Designing a minibinder for a Hyphomicrobiales tetratricopeptide repeat protein

How can a small protein cover an oily surface while accommodating the charges around it? This site, on a tetratricopeptide repeat protein from Hyphomicrobiales, presents aliphatic and aromatic side chains on helices that also carry lysine, arginine and acidic residues.

The target sequence, possibly a single domain: MMMDIVADVLLMLSSFALRTQFLEKATFYSRVGVALYPEDVRLREIYAYALLVDGKIAEAKDALESITSNSRNVAFLRMKILLQLSPPSGERQNAIKIYLRKEYV

The starting binder, 77 residues long: MKKTKFEKLKEYLKKKLGKYASEFTEEDFEILEQLSEMEDGEVKELFAKIESGEMAKEVEEAQKRLRKFMDEHFEED

Computed backbone of the complex, before any changes:
């Protein structure tokens, strides 16, 4: 309810670290963000993305499990994770279809 | 010595980060300062290369909120 700029700061720092491929900083900033603001979906999304880019696929999947929102970012991340885990082809095709057809669930 | 709006923000952030504050270095705050000073077009361009374009929009909005926060809550000495 109360606006808290610290979450915005951590989101900005996380995004910058990802853009510049400072992966240790990216996971650091976003982990702090999730710890301080566990209900901020933006921070959990970027934390999952930082983990995914860092090659920590199972941890990225775990970070997404508690997110109930149907956002484009979440659909994208779930698609990327499934593609990297090499799931049965049906699951992969469905994840790609959901993302491309904007059927965010 | 006189404090800028950003130096006042830095002090505010160190309080809010609590136990995590000691894990942040001056480099982290220098990065944040540079990000807070970017013009709107620069923010959009910098973050447009993130694979998820929706995160770029969220970051642009966050940058605008941060600049507004500094203007509204801090005064330059």
């Amino acid at each position: 309810m109360m606006m808290d700029i610290v979450a915005d700061v951590l989101l900005m720092l996380s995004s910058f670290a990802l853009r510049t491929q400072f992966l240790e900083k990216a996971t650091f900033y976003s982990r702090v963000g999730v710890a301080l603001y566990p209900e901020d979906v933006r921070l959990r999304e970027i934390y999952a993305y930082a983990l995914l880019v860092d090659g920590k696929i199972a941890e990225a999947k775990d970070a997404l499990e508690s997110i109930t929102s149907n956002s484009r970012n979440v659909a994208f991340l779930r698609m990327k994770i499934l593609l990297q885990l090499s799931p049965p082809s049906g699951e992969r095709q469905n994840a790609i279809k959901i993302y491309l057809r904007k059927e965010y669930v | 010595m006189k404090k800028t709006k950003f130096e006042k923000l830095k002090e505010y952030l160190k309080k809010k980060l609590g136990k995590y504050a000691s894990e942040f270095t001056e480099e982290d705050f220098e990065i944040l300062e540079q990000l807070s000073e970017m013009e709107d077009g620069e923010v959009k361009e910098l973050f447009a290369k993130i694979e998820s374009g929706e995160m770029a929009k969220e970051v642009e909005e966050a940058q605008k909120r941060l600049r507004k926060f500094m203007d509204e809550h801090f005064e330059e000495d």

All structures and binding outcomes here come from computation, not from experiment. Each variant makes one or more edits to the working design, the best binder so far.

1. What does Asp28→Leu in helix 2 do? It is expected to reduce affinity. The aspartate forms a salt bridge with target Lys25 and a hydrogen bond to target Tyr29. Leucine can supply neither, which probably explains the setback, although the variant cannot be placed reliably on the target.

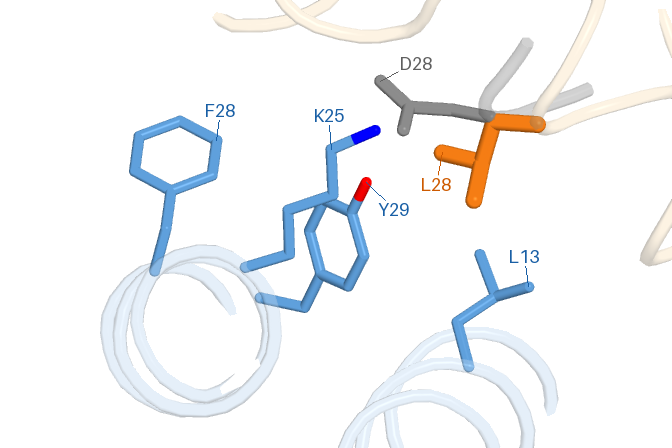
Asp28→Leu near target Lys25 and Tyr29, with the old side chain gray, the new one orange and target residues blue. The close-ups each come from a single predicted structure, whose polar contacts are dashed; the discussion ignores those that don't recur across predictions.

2. How does Leu13→Lys in helix 1 fare? The edit is predicted to be harmful. The leucine rests against target Val9, and a charge plausibly suits that nonpolar spot poorly. Where the lysine would sit is uncertain.

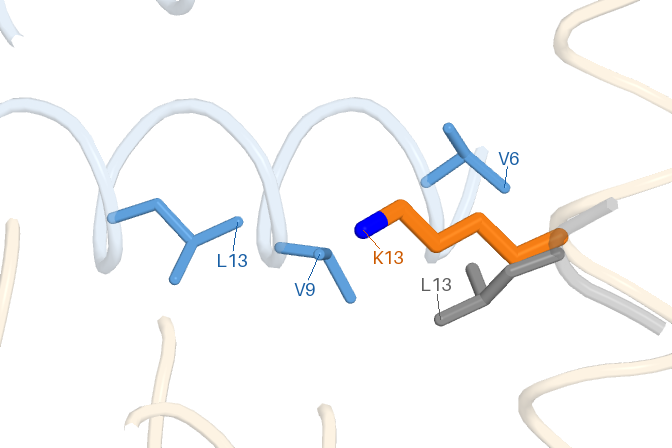
Binder Leu13→Lys beside target Val6, Val9 and Leu13.

3. What follows from Leu32→Trp in helix 2? Predicted affinity hardly moves. Either side chain lies against target Val9, so the large ring finds no new partner. Added contacts elsewhere, from binder Met55 to target Asn73 and binder Arg65 to target Asp8, bring no net benefit.

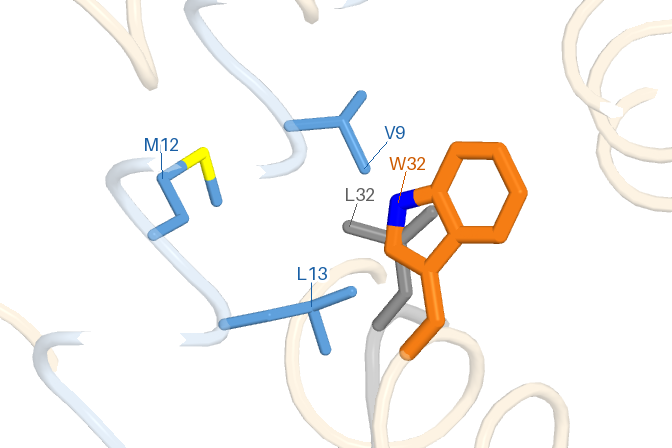
Leu32→Trp with target Val9, Met12 and Leu13.

4. What is the effect of Tyr20→Met, in the loop after helix 1? It is predicted to be harmless. Methionine keeps the tyrosine's contacts with target Val32 and Leu36 but gives up Ala35. A flexible nonpolar chain apparently covers enough of this patch.

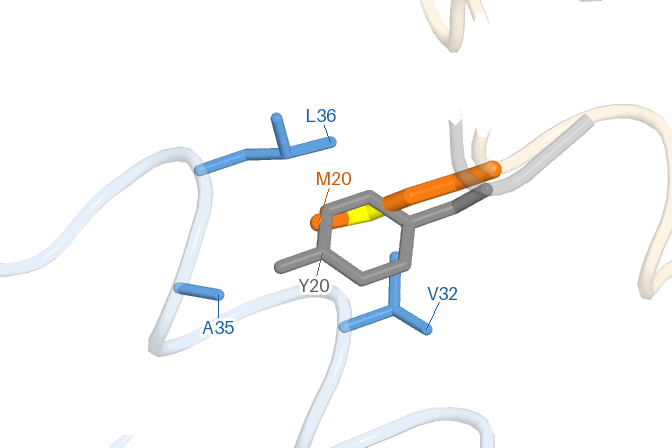
Tyr20→Met against target Val32, Ala35 and Leu36.

5. How does the binder respond to Lys49→Ser, in the loop after helix 3? No real change in affinity is expected. Serine replaces a close approach between positive charges with a hydrogen bond to target Arg19. Water may already screen the repulsion, leaving little to gain.

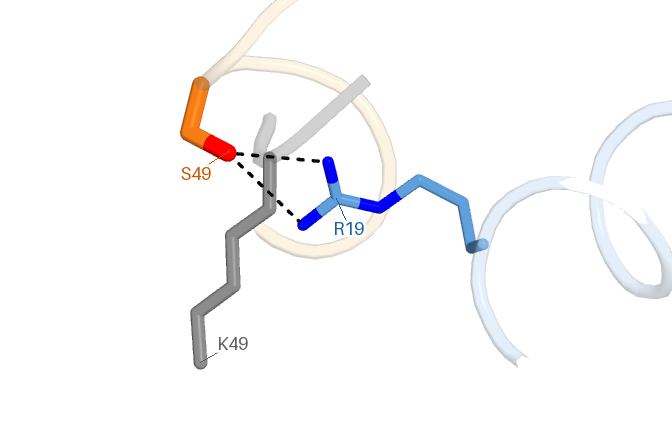
Lys49→Ser next to target Arg19.

6. What happens with Phe24→Glu + Ile31→Val, in the first loop and helix 2? Together they are predicted to be harmless. Position 24 trades packing against target Leu10, Phe28, Tyr29 and Val32 for a salt bridge to target Lys25, while binder Glu27 loses its own bridge to that lysine. The shorter valine keeps target Phe16 but loses target Leu13. Gains and losses may cancel.

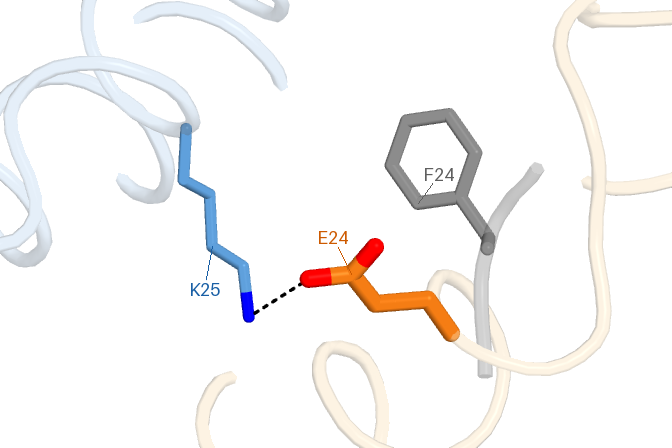
Phe24→Glu near target Lys25, with the old binder laid onto the new pose.

7. What does Val59→Phe in helix 4 change? Expected affinity stays level. Valine only grazes target Leu11, Met12 and Ser15, whereas phenylalanine settles against Met12. Binder Leu32 and Leu35 gain contact with target Leu13, but binder Phe47 leaves target Phe16, suggesting that packing is merely redistributed.

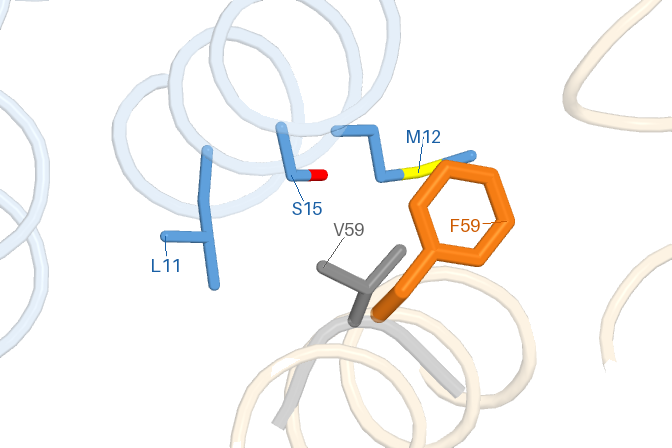
Val59→Phe among target Leu11, Met12 and Ser15.

8. How does Glu23→Ile + Ile31→Leu, in the first loop and helix 2, turn out? The pair is expected to reduce affinity. Beforehand, Glu23 touches target Phe28, and Ile31 meets target Leu13 and Phe16. The variant has no dependable modelled arrangement, so contacts cannot explain the loss or assign it to either edit.

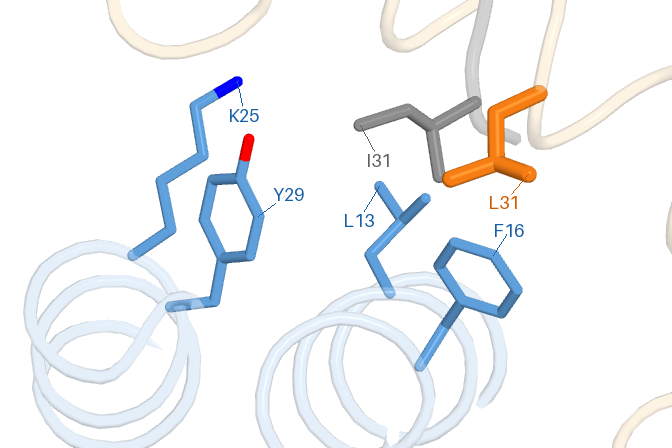
Ile31→Leu with target Leu13, Phe16, Lys25 and Tyr29.

9. What comes of Phe47→Lys in helix 3? The prediction is neutral. The ring's packing against target Ser15 and Phe16 disappears, and lysine finds no lasting partner. Binder Lys49 also ceases to crowd the like charge of target Arg19, which might compensate.

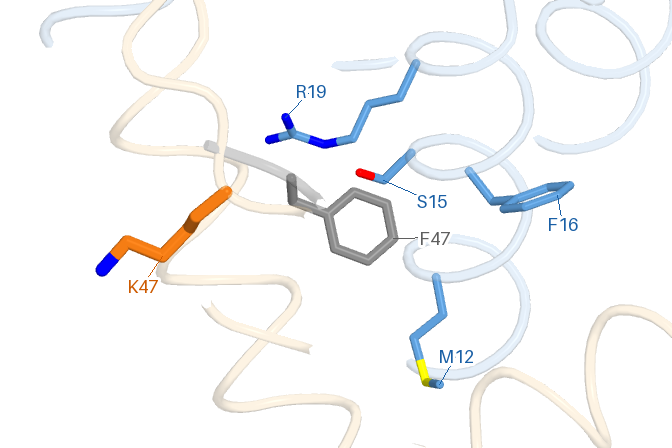
Phe47→Lys near target Ser15, Phe16 and Arg19.

10. What about Leu17→Glu + Gln63→Arg, in helices 1 and 4? This variant is predicted to be severely harmful. Leu17 lightly brushes target Val6, Val32 and Leu36, while Gln63 lies against target Met12. New charges beside these nonpolar residues could be costly, but the variant's placement is unreliable and neither edit is tested alone.

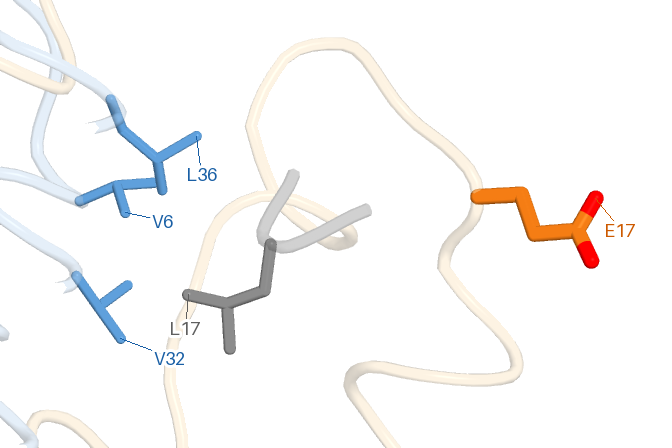
Leu17→Glu near target Val6, Val32 and Leu36, with the variant laid onto the earlier design's pose.

11. How does Tyr20→Phe in the first loop fare? It is expected to enhance affinity, and it is the first edit to enter the working design. The ring still covers target Val32, Ala35 and Leu36, and binder Val59 gains contact with target Met12. Given methionine's neutral result, this patch seems to prefer an aromatic ring without a polar hydroxyl.

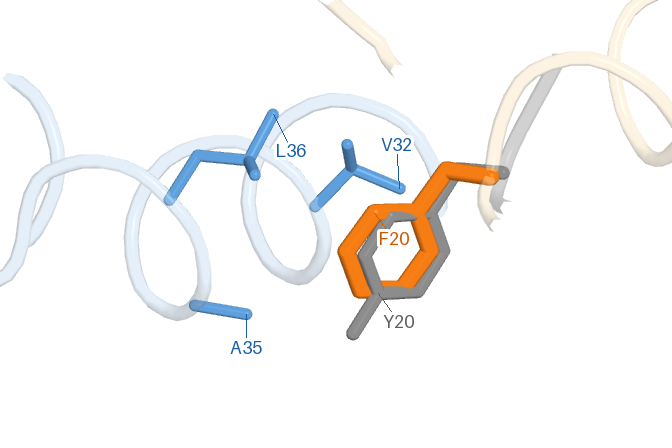
Tyr20→Phe against target Val32, Ala35 and Leu36.

12. What follows from Phe24→Leu + Glu27→Ser, in the first loop and helix 2? Predicted affinity falls sharply, with no trustworthy picture of the complex. The edits remove the ring lying against target Leu10, Phe28, Tyr29 and Val32, along with a salt bridge to target Lys25. Variant 6 tolerates similar losses, perhaps because its Glu24 supplies a replacement bridge.

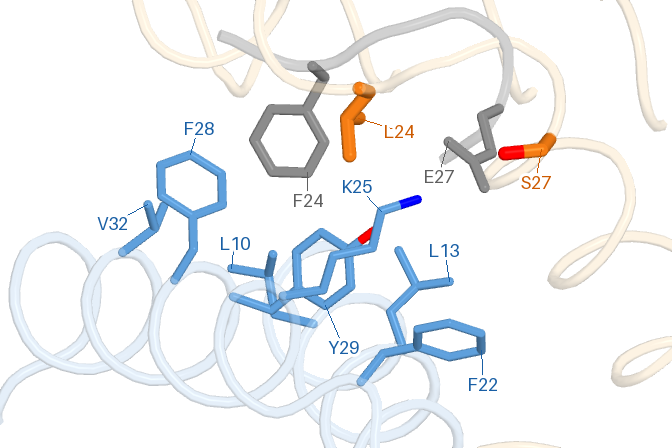
Phe24→Leu + Glu27→Ser with target Leu10, Lys25, Phe28, Tyr29 and Val32.

13. What does Leu46→Glu in helix 3 do? It is predicted to be harmful. Glutamate still lies against target Arg19 and adds a salt bridge, but the backbone hydrogen bond to that arginine is gone. Binder Val59 also loses target Met12 and Ser15. The new charge pair apparently cannot repay these losses.

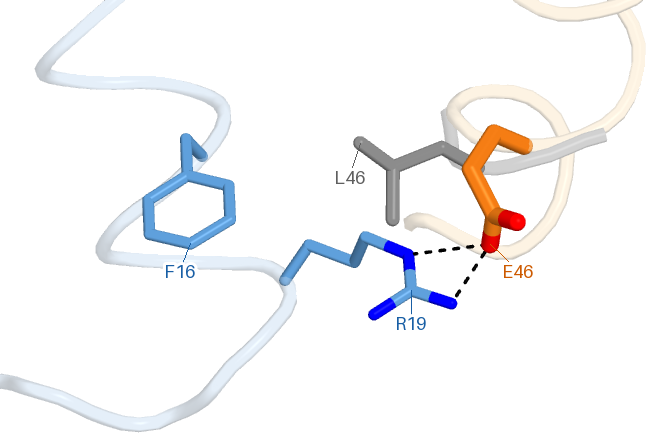
Leu46→Glu beside target Phe16 and Arg19.

14. What happens with Phe47→Trp + Glu58→Asp, in helices 3 and 4? Affinity is expected to stay much the same. Tryptophan adds a hydrogen bond to target Ser15 but lacks the old contact with target Phe16. Aspartate, like glutamate, touches target Arg42 and remains near the negative charge of target Glu45.

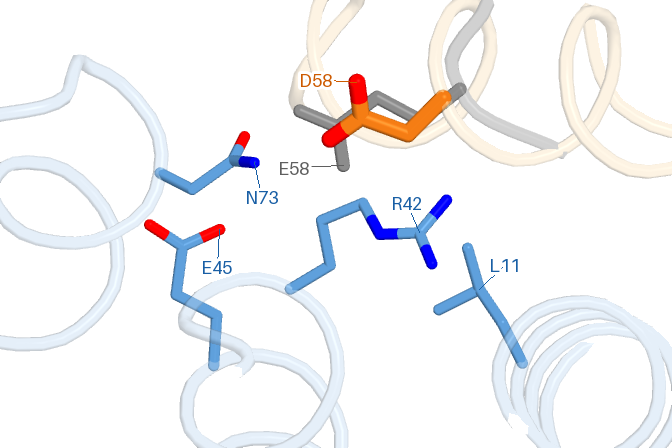
Glu58→Asp with target Arg42, Glu45 and Asn73.

15. How does the binder respond to Tyr12→Val in helix 1? The edit is predicted to be harmless. Tyrosine only skims target Ile5 and Val6, and valine makes no persistent contact. Little seems to depend on this ring, even though binder Leu13 also loses touch with target Val6.

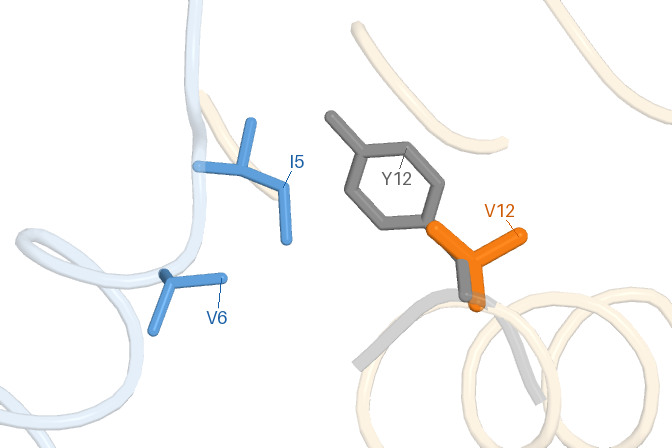
Tyr12→Val near target Ile5 and Val6.

16. What is the effect of Glu51→Gly, in the loop after helix 3? Predicted to be helpful, it joins the working design. Packing against target Phe76 and a salt bridge to target Lys80 give way to a backbone hydrogen bond with target Tyr49. Binder Ile50 now reaches target Ser15 and Arg19, and binder Phe47 also meets Arg19. Glycine's flexibility may let the loop fit more closely.

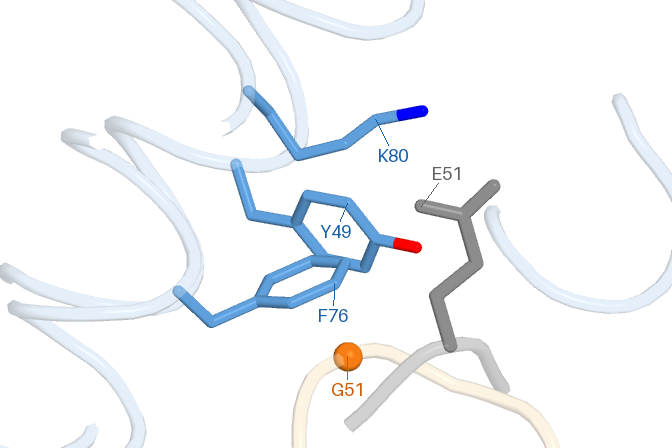
Glu51→Gly with target Tyr49, Phe76 and Lys80.

17. What comes of Arg67→Lys in helix 4? Computed affinity is essentially unchanged, and the edit is not kept. Neither side chain steadily engages the target, and the positive charge is preserved. New contacts elsewhere, including binder Met55 with target Leu77, make no evident difference.

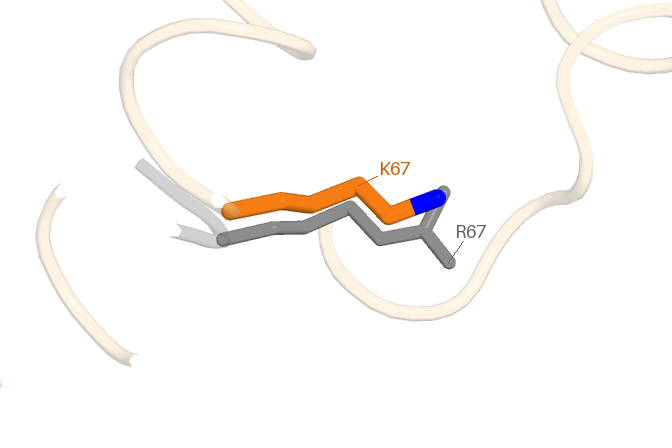
Arg67→Lys, with no target residue close enough to draw.

18. How does Leu46→Phe + Gln63→His, in helices 3 and 4, turn out? The pair is expected to enhance affinity and is carried forward. Phenylalanine retains packing against target Phe16 and Arg19 and the backbone hydrogen bond to Arg19, while histidine keeps target Met12. Among other shifts, binder Ile50 trades target Tyr49 for Leu18, and binder Glu58 gains a hydrogen bond to target Asn73. The rings may fit their partners better, but neither edit can be credited alone.

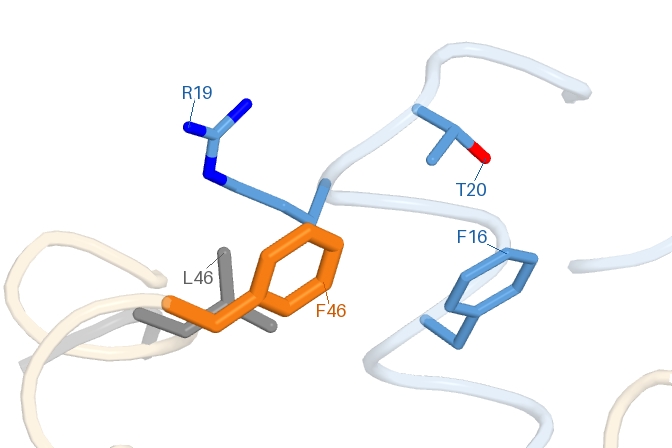
Leu46→Phe beside target Phe16, Arg19 and Thr20.

The best design overall carries Tyr20→Phe + Leu46→Phe + Glu51→Gly + Gln63→His. It is predicted to bind far better than the starting binder, with a confidently modelled interface.

Its sequence: MKKTKFEKLKEYLKKKLGKFASEFTEEDFEILEQLSEMEDGEVKEFFAKIGSGEMAKEVEEAHKRLRKFMDEHFEED

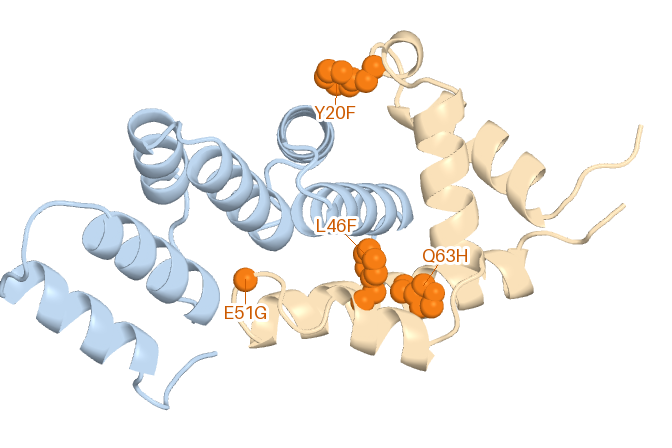
The final complex, with the target pale blue, the binder pale orange and side chains that differ from the start as orange spheres.

For this target, the predictions favor nonpolar coverage supported by well-placed polar groups. On the binder, that means leucine at 13 against target Val9, phenylalanine at 20 over target Val32, Ala35 and Leu36, and aspartate at 28 for target Lys25 and Tyr29. They also favor glycine at 51, and phenylalanine at 46 together with histidine at 63. Binder Leu35, Ala62 and Leu66 cover target Met12 in the model, though no variant tests them.

Binder positions 12, 32, 47, 49, 59 and 67 tolerate the replacements tried without predicted gain. The predictions argue against leucine at 28, lysine at 13 and glutamate at 46. They also disfavor isoleucine at 23 with leucine at 31, adding charges at 17 and 63 together, and removing both the ring at 24 and the acid at 27 without a replacement partner for target Lys25.